The target is a colicin D immunity protein domain-containing protein from a Bacillota bacterium, possibly just one domain of it. Immunity proteins are best known for protecting bacteria from their own toxins. The binder is a nanobody, a small single-domain antibody fragment that grips its target largely through three loops, CDR1 to CDR3.

Target sequence: MSNREEILNLFRKILSSLLCISMETSDKHLKEKSLKYINEFENEYKSYYNLKKYFISNISEIVDFCNECYEDKDVFDYAEDVEYGLRELVNLSNKKGNN

Starting nanobody: QVQLVETGGGLVQPGGSLKLSCAASGSSLSSYLTGWYRQAPGKQRELVATMFNDGPIYSEDSVKGRFTISRDNAKNTVYLQMNSLKPEDTAVYYCNALYLEPPRLNYWGQGTQVTVSS

Predicted structure:
């Protein structure tokens, strides 16, 4: 699987986990924020570069959101999946030959 | 607790250079995703450059070739070398350190003003 394909799979997994947060949380604030990220992701999906730029550019904010989710037992595991996906995106972006 | 303190901002003419420093205390930055953000008046904060594991991983298109991020682990300090400065680079520049392993820690500095003006 190419580096590009691995990153695209990470985007899909991050999106899936954000959708699960939006559907499973009873916290209105968490629901609204997860939907905000999903909508922003959908606006950027037209190019691989734009998606990668979006997640790298917003990583600190999205991690803060996931940390808020840890107090919600219904979505804690989904928040871990989002953060794991972001960590792997950073690792793949740091791999040799990265432009 | 990690504290981040930015220095090196100031007023500079277009075409000039500045080097921003972000000194960290409380923990080593060597395992953190470290970076520089900027916020111009009336705009949202945007990522300028970030690095991980001793190498850059991202730079905003508008600063590529002009700005260089680096880190000195012995001094626990992250730098942003800013060359060929333009008026549109005017902003408050913030240092960020993000630890991506549990418990996931996110630290910000208070910012340093950069003004590029004739």
């Amino acid at each position: 699987m190419s580096n590009r394909e691995e990153i695209l799979n990470l985007f899909r997994k991050i999106l899936s986990s954000l959708l699960c947060i939006s559907m499973e949380t009873s916290d209105k604030h968490l629901k609204e924020k997860s939907l905000k990220y999903i909508n922003e992701f959908e606006n950027e999906y037209k190019s691989y570069y734009n998606l990668k730029k979006y997640f790298i550019s917003n990583i600190s904010e999205i991690v803060d959101f996931c940390n808020e989710c840890y107090e919600d037992k219904d979505v804690f595991d989904y928040a871990e999946d989002v953060e794991y996906g972001l960590r792997e995106l950073v690792n793949l972006s740091n791999k040799k030959g990265n432009n | 607790q990690v504290q981040l303190v930015e220095t090196g901002g100031g007023l500079v003419q277009p075409g000039g250079s500045l080097k921003l420093s972000c000194a960290a205390s409380g923990s080593s930055l060597s395992s953190y995703l470290t970076g520089w953000y900027r916020q111009a008046p009336g705009k949202q904060r945007e990522l300028v450059a970030t690095m991980f594991n001793d190498g850059p991983i991202y730079s905003e298109d508008s600063v590529k070739g002009r700005f260089t991020i680096s880190r000195d682990n012995a001094k626990n300090t992250v730098y942003l070398q800013m060359n060929s400065l333009k008026p549109e680079d005017t902003a408050v520049y913030y240092c960020n350190a993000l630890y991506l392993e549990p418990p996931r820690l996110n630290y910000w500095g208070q910012g340093t003003q950069v003004t590029v003006s004739s």

Residues are numbered sequentially along each chain, not by an antibody scheme. The target site is almost entirely helical. Its greasy part includes I56, I59, V63, L86 and V90. Around that lie polar S57, S60, N67 and N94, basic K53 and R87, and acidic D64, E80 and E83.

The starting nanobody sets L33, L98 and L100 against the greasy part, while E60, E101 and R104 form salt bridges with K53, R87 and E83. N106 hydrogen-bonds to S60 and D64. Each mutant below is built on the incumbent, the best design so far. Structures and outcomes alike are computed, not measured: plausible, but untested.

The first mutant is E101N, in CDR3. The binder's E101 packs against the target's R87 and forms a salt bridge with it. On this prediction, E101N would make binding stronger, and it becomes the incumbent. N101 trades the salt bridge for a hydrogen bond to R87. That looks like a loss on paper, so the contacts don't explain the gain.

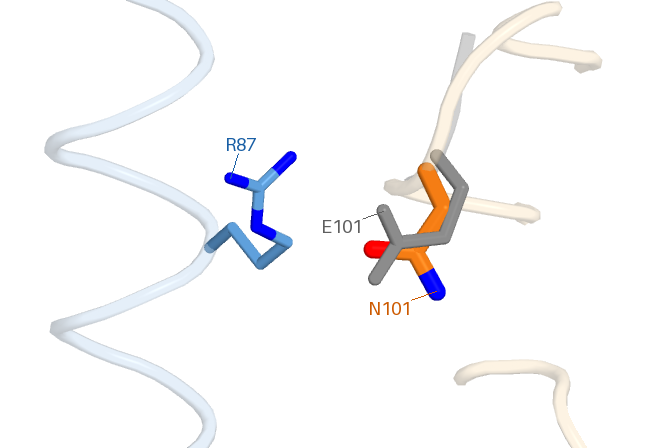
The E101N mutation beside the target's R87, with the old side chain in gray, the new one in orange and the target in blue. Dashes in these pictures mark polar contacts in a single prediction; a bond that most other predictions lack is treated as absent in the text.

Next comes L100I, also in CDR3. L100 lies against I59, R87 and V90 of the target, and isoleucine is just as greasy but branches differently. With L100I in place, binding to the target is predicted to be far weaker than for the incumbent, which stays. The model doesn't settle on a placement for I100, so there are no new contacts to read. Sensitivity to side-chain shape is one possible reason.

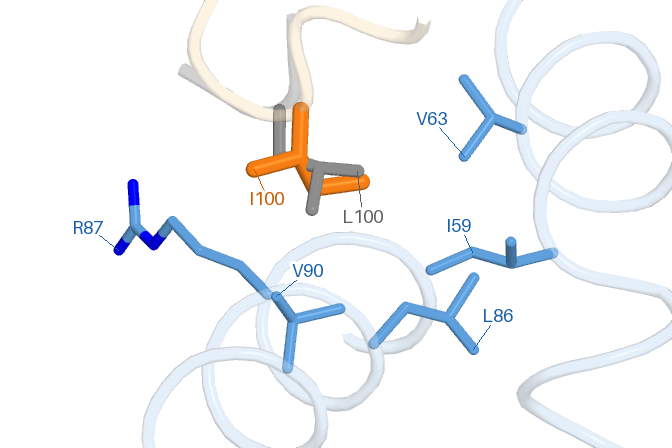
The L100I mutation with the target's I59, V63, L86, R87 and V90.

G55K/L98Y/L100M changes two loops at once. In CDR2, G55 only grazes the target's N94; in CDR3, L98 packs on I59 and V63, and L100 on I59, R87 and V90. Note re G55K/L98Y/L100M: predicted to weaken affinity for the target by a wide margin. The incumbent stands. None of the new side chains gets a reliable position. The bulk of Y98 may be a problem, but nothing here separates the three mutations.

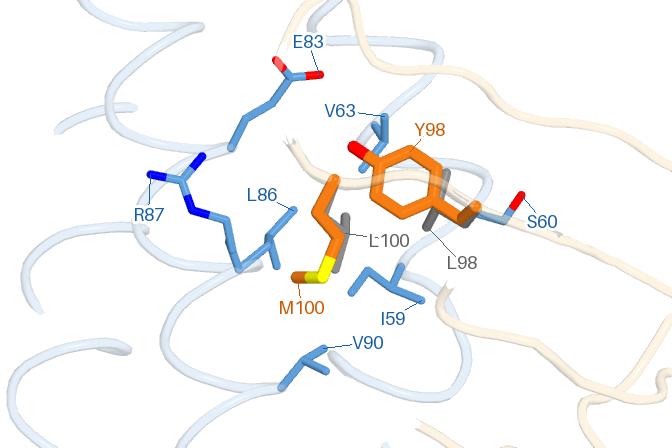
The L98Y and L100M mutations laid onto the earlier design's pose, near the target's I59, V63, E83, R87 and V90.

I57T/Y58F/N101D combines two CDR2 mutations with one in CDR3. I57 packs on the target's N94, Y58 on K53 and I56, and N101 hydrogen-bonds to R87. Carrying I57T/Y58F/N101D, the binder is expected to bind far worse than the incumbent, which is kept. The new contacts can't be read with any confidence. T57 is smaller and more polar than isoleucine, and F58 lacks tyrosine's hydroxyl, but the blame can't be divided.

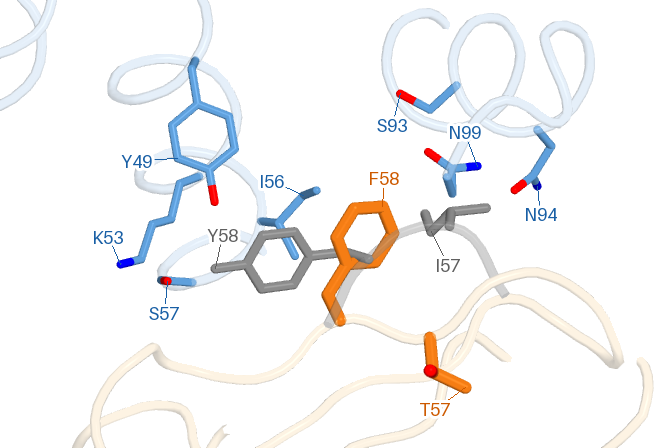
The I57T and Y58F mutations with the target's K53, I56, S57, S93 and N94.

L98I is a single, conservative mutation in CDR3, where L98 packs on the target's I59 and V63. Computed for L98I: essentially unaltered binding to the target. With no gain, the incumbent keeps L98. I98 holds both contacts and adds one with S60. The likely reason for the tie is that the two side chains match in size and greasiness.

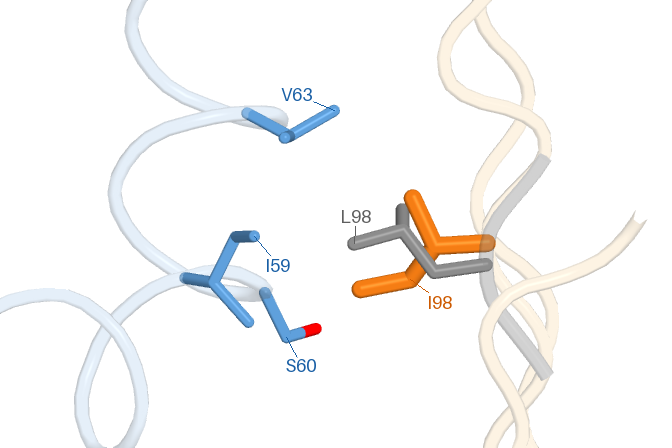
The L98I mutation with the target's I59, S60 and V63.

R104K keeps the positive charge at a CDR3 position where R104 packs on the target's E83 and forms a salt bridge with it, while sitting close to the like-charged R87. On this prediction, R104K would make binding weaker, so R104 stays. K104 keeps the packing, the salt bridge and the awkward closeness to R87. The only listed loss is elsewhere, where F52 no longer packs on N94. That is thin evidence, and the contacts don't really explain the drop.

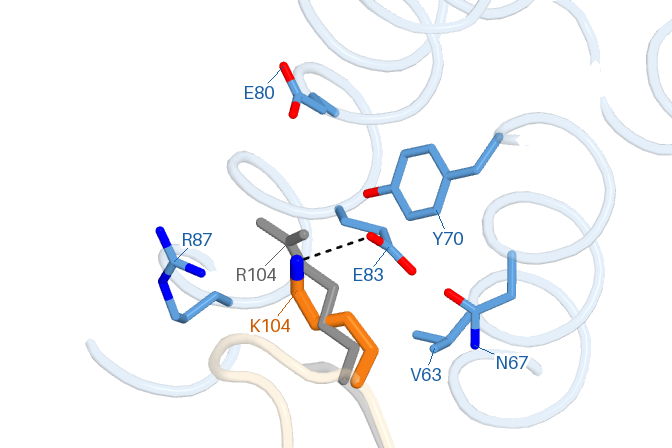
The R104K mutation with the target's N67, E80, E83 and R87.

N53P puts a rigid proline into CDR2, where N53 only brushes the target's N94. With N53P in place, binding to the target is predicted to be weaker than for the incumbent, which remains. P53 touches N94 no more firmly than N53 did. Elsewhere, Y37 gains a hydrogen bond to S60 and F52 gains packing on I56 and S93, but L33 loses V90, I57 loses N94 and L100 loses I59. The lost greasy contacts may outweigh the gains.

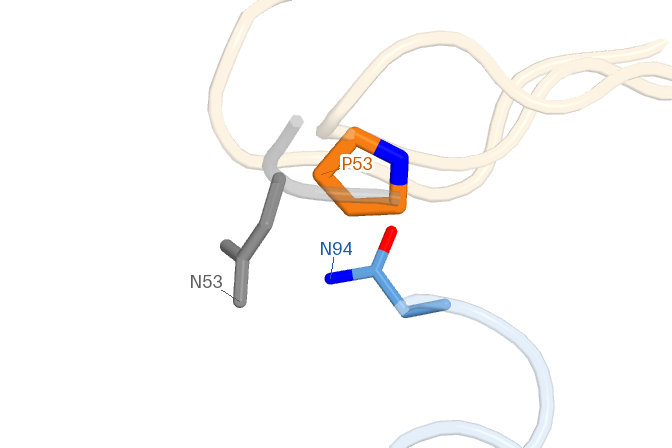
The N53P mutation beside the target's N94.

I57Q/P102I/N106R touches three positions. I57 packs on the target's N94, P102 lightly meets R87, and N106 packs on D64 and hydrogen-bonds to both S60 and D64. Note re I57Q/P102I/N106R: predicted to weaken affinity for the target severely. The incumbent is unchanged. The model gives no trustworthy placement for the new residues. R106 is much larger than asparagine and may not fit the same spot, though the other two mutations could be equally at fault.

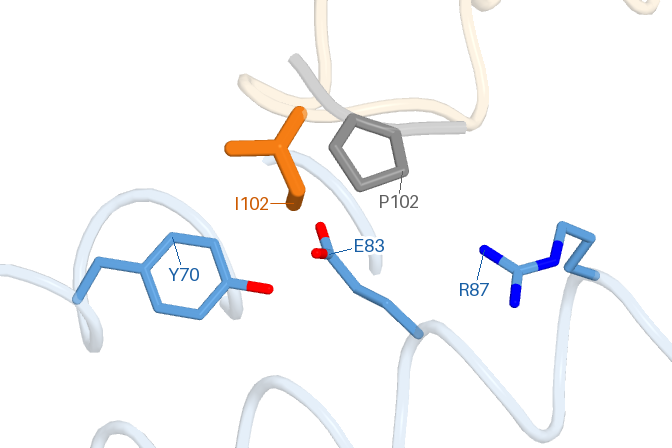
The P102I mutation laid onto the earlier design's pose, near the target's Y70, E83 and R87.

L33F swaps one greasy residue for a bigger, aromatic one in CDR1. L33 packs on the target's I59 and V90. Carrying L33F, the binder is expected to bind far worse than the incumbent, so L33 is retained. F33 has no dependable position in the model. Since greasiness is preserved, the extra size of the ring is the likelier culprit.

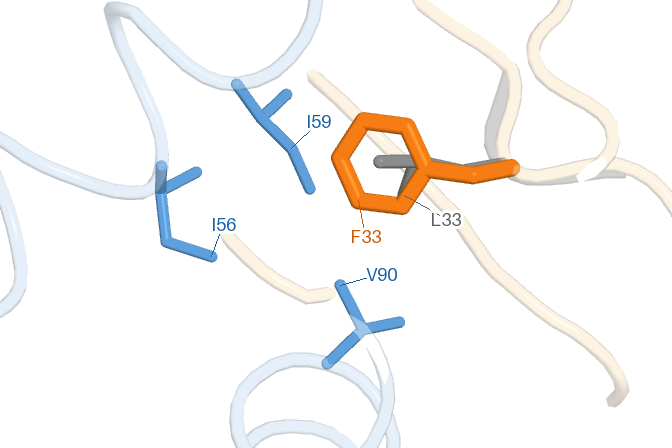
The L33F mutation with the target's I56, I59 and V90.

N53P/L100I/R104S brings back two mutations already seen alone and adds a new one. N53 grazes the target's N94, L100 packs on I59, R87 and V90, and R104 has its salt bridge with E83 and its uneasy closeness to R87. Computed for N53P/L100I/R104S: much tighter binding to the target. This becomes the incumbent.

P53 now packs on N94, I100 reaches I59, V63, E83, L86 and R87, and S104 hydrogen-bonds to E83. D54 also hydrogen-bonds to N94, through both its backbone and its side chain, and F52 picks up S93. L33 loses V90 and I57 loses N94. The broader greasy contact at I100 may help, but N53P and L100I each fell short alone, and R104S hasn't been tested by itself. The credit belongs to the combination.

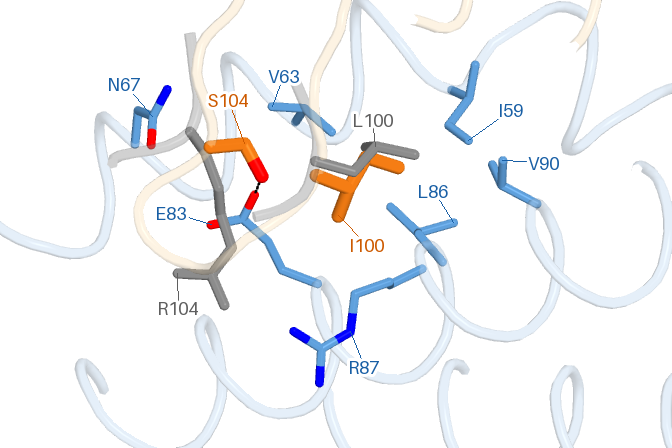
The L100I and R104S mutations with the target's I59, V63, E83, L86, R87 and V90.

L33V/Y58H/I100A trims two greasy side chains and alters an aromatic one. L33 packs on the target's I59, Y58 on K53 and I56, and I100 on I59, V63, E83, L86 and R87. On this prediction, L33V/Y58H/I100A would make binding far weaker, and the incumbent holds. No new contact is modelled reliably. A100 is too small to fill the space isoleucine did, a plausible handicap that can't be isolated here.

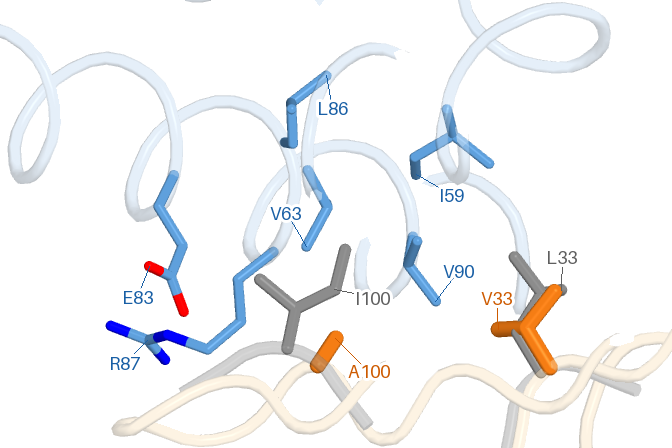
The L33V and I100A mutations with the target's I59, V63, L86, R87 and V90.

S104I replaces a small polar residue in CDR3 with a greasy one. S104 hydrogen-bonds to the target's E83. With S104I in place, binding to the target is predicted to be weaker than for the incumbent, which keeps S104. I104 packs on E83 but has no hydrogen bond to offer. R45 gains a salt bridge with E61, I100 gains V90 and P102 gains R87, while L33 loses I59 and I100 loses both I59 and V63. A greasy side chain is probably a poor partner for a charged glutamate.

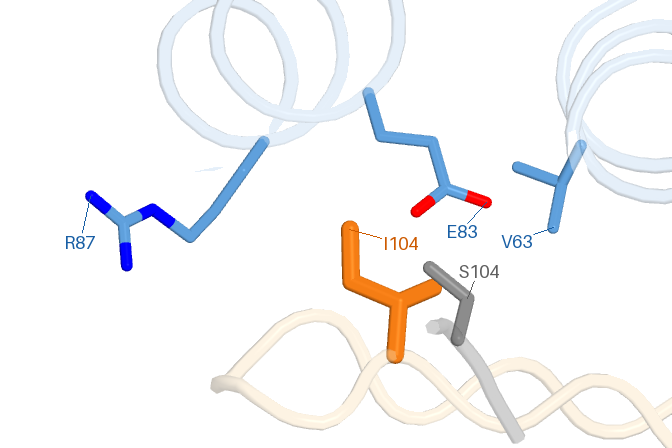
The S104I mutation with the target's V63, E83 and R87.

P53N/P102D/S104M reverses one earlier mutation and makes two new ones. P53 packs on the target's N94, P102 on E80, E83 and Y84, and S104 hydrogen-bonds to E83. Note re P53N/P102D/S104M: predicted to weaken affinity for the target greatly. The incumbent remains. The replacements have no clear placement. D102 would bring a negative charge towards two glutamates, a likely source of repulsion, though its share of the loss is unknown.

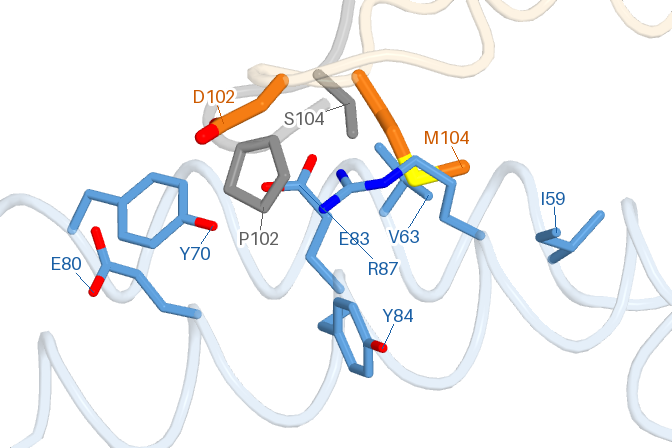
The P102D and S104M mutations with the target's Y70, E80, E83, Y84 and R87.

L98I/I100L/S104R restores the earlier residues at 100 and 104 and brings back I98. L98 packs on the target's I59, S60 and V63, I100 on I59, V63, E83, L86 and R87, and S104 hydrogen-bonds to E83. Carrying L98I/I100L/S104R, the binder is expected to bind far worse than the incumbent, which is kept. The new contacts are too uncertain to use. R104 could bring back like-charge crowding near R87, but it isn't tested separately.

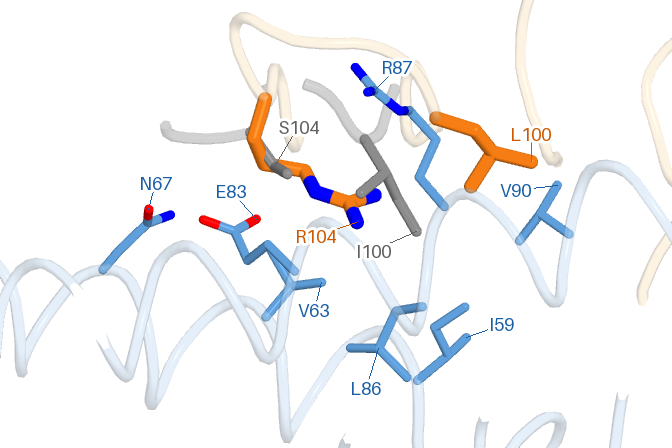
The I100L and S104R mutations laid onto the earlier design's pose, near the target's I59, V63, E83, L86 and R87.

P53R/P102L/N106I again spans CDR2 and CDR3. P53 packs on the target's N94, P102 on E80, E83 and Y84, and N106 hydrogen-bonds to S60 and D64. Computed for P53R/P102L/N106I: much weaker binding to the target. The incumbent stands.

R53 only skims N94, L102 loses Y84, and I106 swaps its hydrogen bonds for packing on V63 and D64. L33 regains V90 and I57 gains S93 and N94, but F52 loses S93, P56 loses N94 and D54 loses its backbone hydrogen bond to N94. The missing hydrogen bonds at 106 are a reasonable suspect, not a proven one.

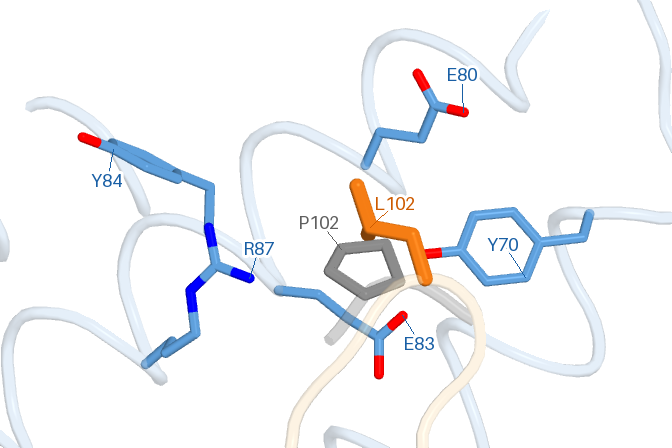
The P102L mutation with the target's Y70, E80, E83, Y84 and R87.

F52E/G55F/N106I changes two CDR2 residues and one in CDR3. F52 packs on the target's I56, V90, S93 and N94, G55 barely reaches N94, and N106 hydrogen-bonds to S60 and D64. On this prediction, F52E/G55F/N106I would make binding far weaker, so nothing is carried forward. The model can't place the new side chains securely. E52 would put a charge where a greasy ring meets I56 and V90, which is probably unfavorable, but the three effects are entangled.

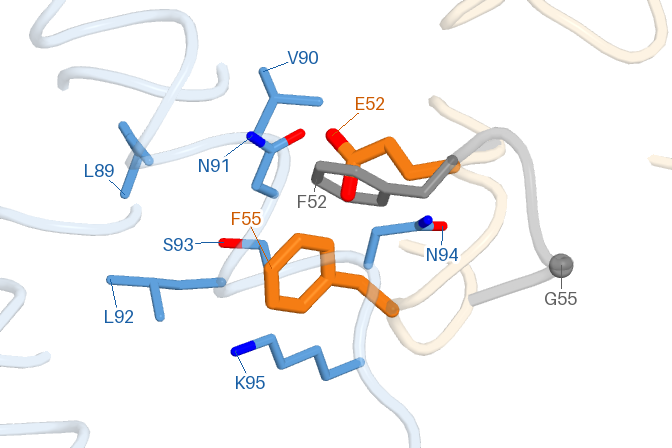
The F52E and G55F mutations laid onto the earlier design's pose, near the target's V90, S93 and N94.

N106V tests that CDR3 position by itself. N106 hydrogen-bonds to both the backbone and side chain of the target's S60, and to D64. With N106V in place, binding to the target is predicted to be far weaker than for the incumbent, which retains N106. V106 packs on V63 and D64 instead. I100 gains V90 but loses I59 and V63, and P102 loses E80. The likeliest reason is that valine's greasy side chain can't replace those hydrogen bonds.

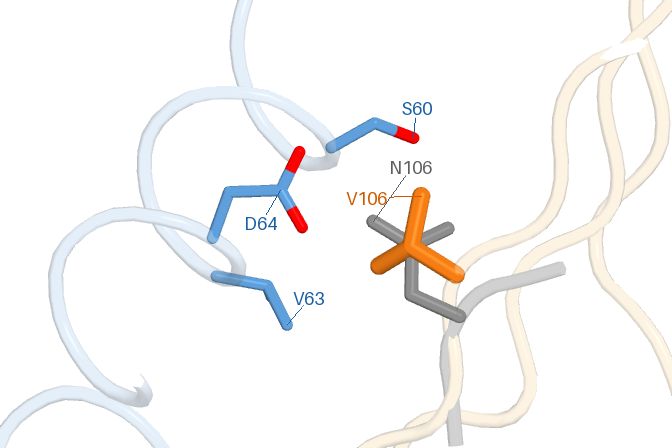
The N106V mutation with the target's S60, V63 and D64.

P53N/L98F/N101K mixes a reversal with two new side chains. P53 packs on the target's N94, L98 on I59, S60 and V63, and N101 hydrogen-bonds to R87. Note re P53N/L98F/N101K: predicted to weaken affinity for the target heavily. The incumbent is unchanged. No new contact can be trusted. K101 would set a positive charge against R87, so repulsion is a fair guess, but F98 and N53 may contribute too.

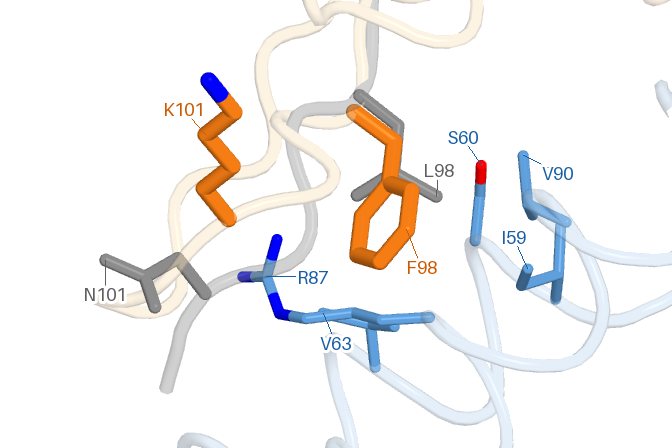
The L98F and N101K mutations with the target's I59, S60, V63, R87 and V90.

P56A/Y58I/P102R removes two prolines and a tyrosine. P56 packs on the target's N94, Y58 on K53 and I56, and P102 on E80, E83 and Y84. Carrying P56A/Y58I/P102R, the binder is expected to bind far worse than the incumbent, which stays in place. The replacements lack a convincing pose. A56 is smaller than proline and I58 has no aromatic ring, so contact may be lost at both, but the trio can't be untangled.

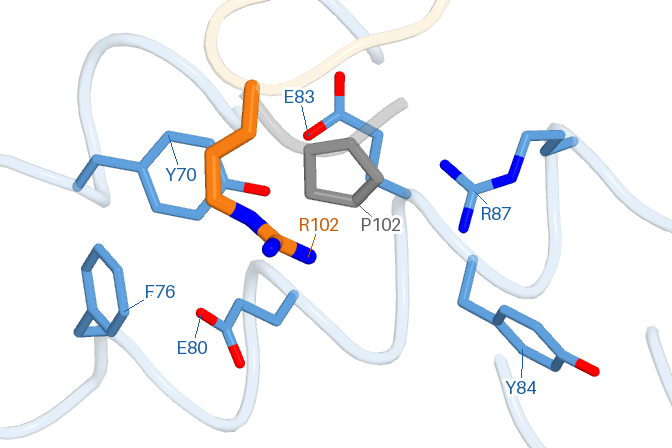
The P102R mutation with the target's Y70, E80, E83, Y84 and R87.

The overall best is therefore the N53P/L100I/R104S mutant, which also carries E101N. It is predicted to bind far better than the starting nanobody, with moderate confidence in its modelled interface.

Final nanobody: QVQLVETGGGLVQPGGSLKLSCAASGSSLSSYLTGWYRQAPGKQRELVATMFPDGPIYSEDSVKGRFTISRDNAKNTVYLQMNSLKPEDTAVYYCNALYINPPSLNYWGQGTQVTVSS

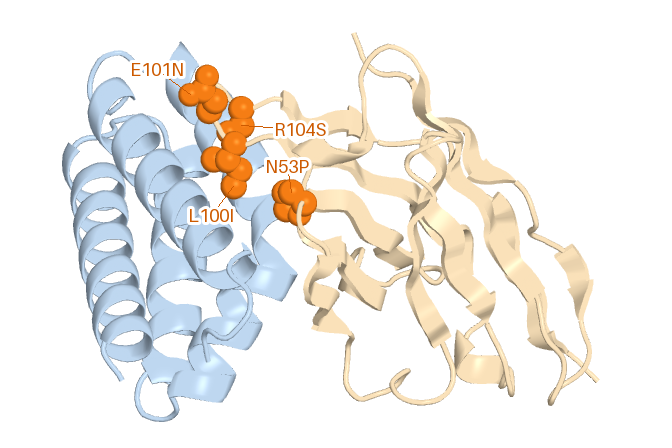
The whole final complex, with the target in pale blue, the binder in pale orange and the side chains that differ from the start as orange spheres.

So what does this target want from a binder? The predictions favor a greasy core made by L33, L98 and I100 against I59 and its neighbors. L33 should not grow into phenylalanine. At 98, leucine and isoleucine look interchangeable, while the aromatic replacements appear only in losing combinations. At 100, isoleucine depends on context: it is poor alone in the earlier design, but part of the best combination.

Polar contacts around that core need closer matching. N106 has the clearest case, because valine alone costs a great deal. N101 is favored over glutamate beside R87, and the mutants that put a charge back there also fare badly, though always with other mutations. At 104, a small polar serine suits E83 in the final design, and isoleucine is worse.

In CDR2, the predictions favor keeping F52 and Y58 aromatic, and P53, D54 and P56 close to N94. P102 also looks worth keeping near E80, E83 and Y84. The evidence for these is softer, since F52, Y58, P56 and P102 were changed only in groups, and N53P did not help by itself. The things to avoid are oversized side chains in the core, greasy ones in place of hydrogen-bonding ones, and the assumption that a mutation which fails alone will fail in every company.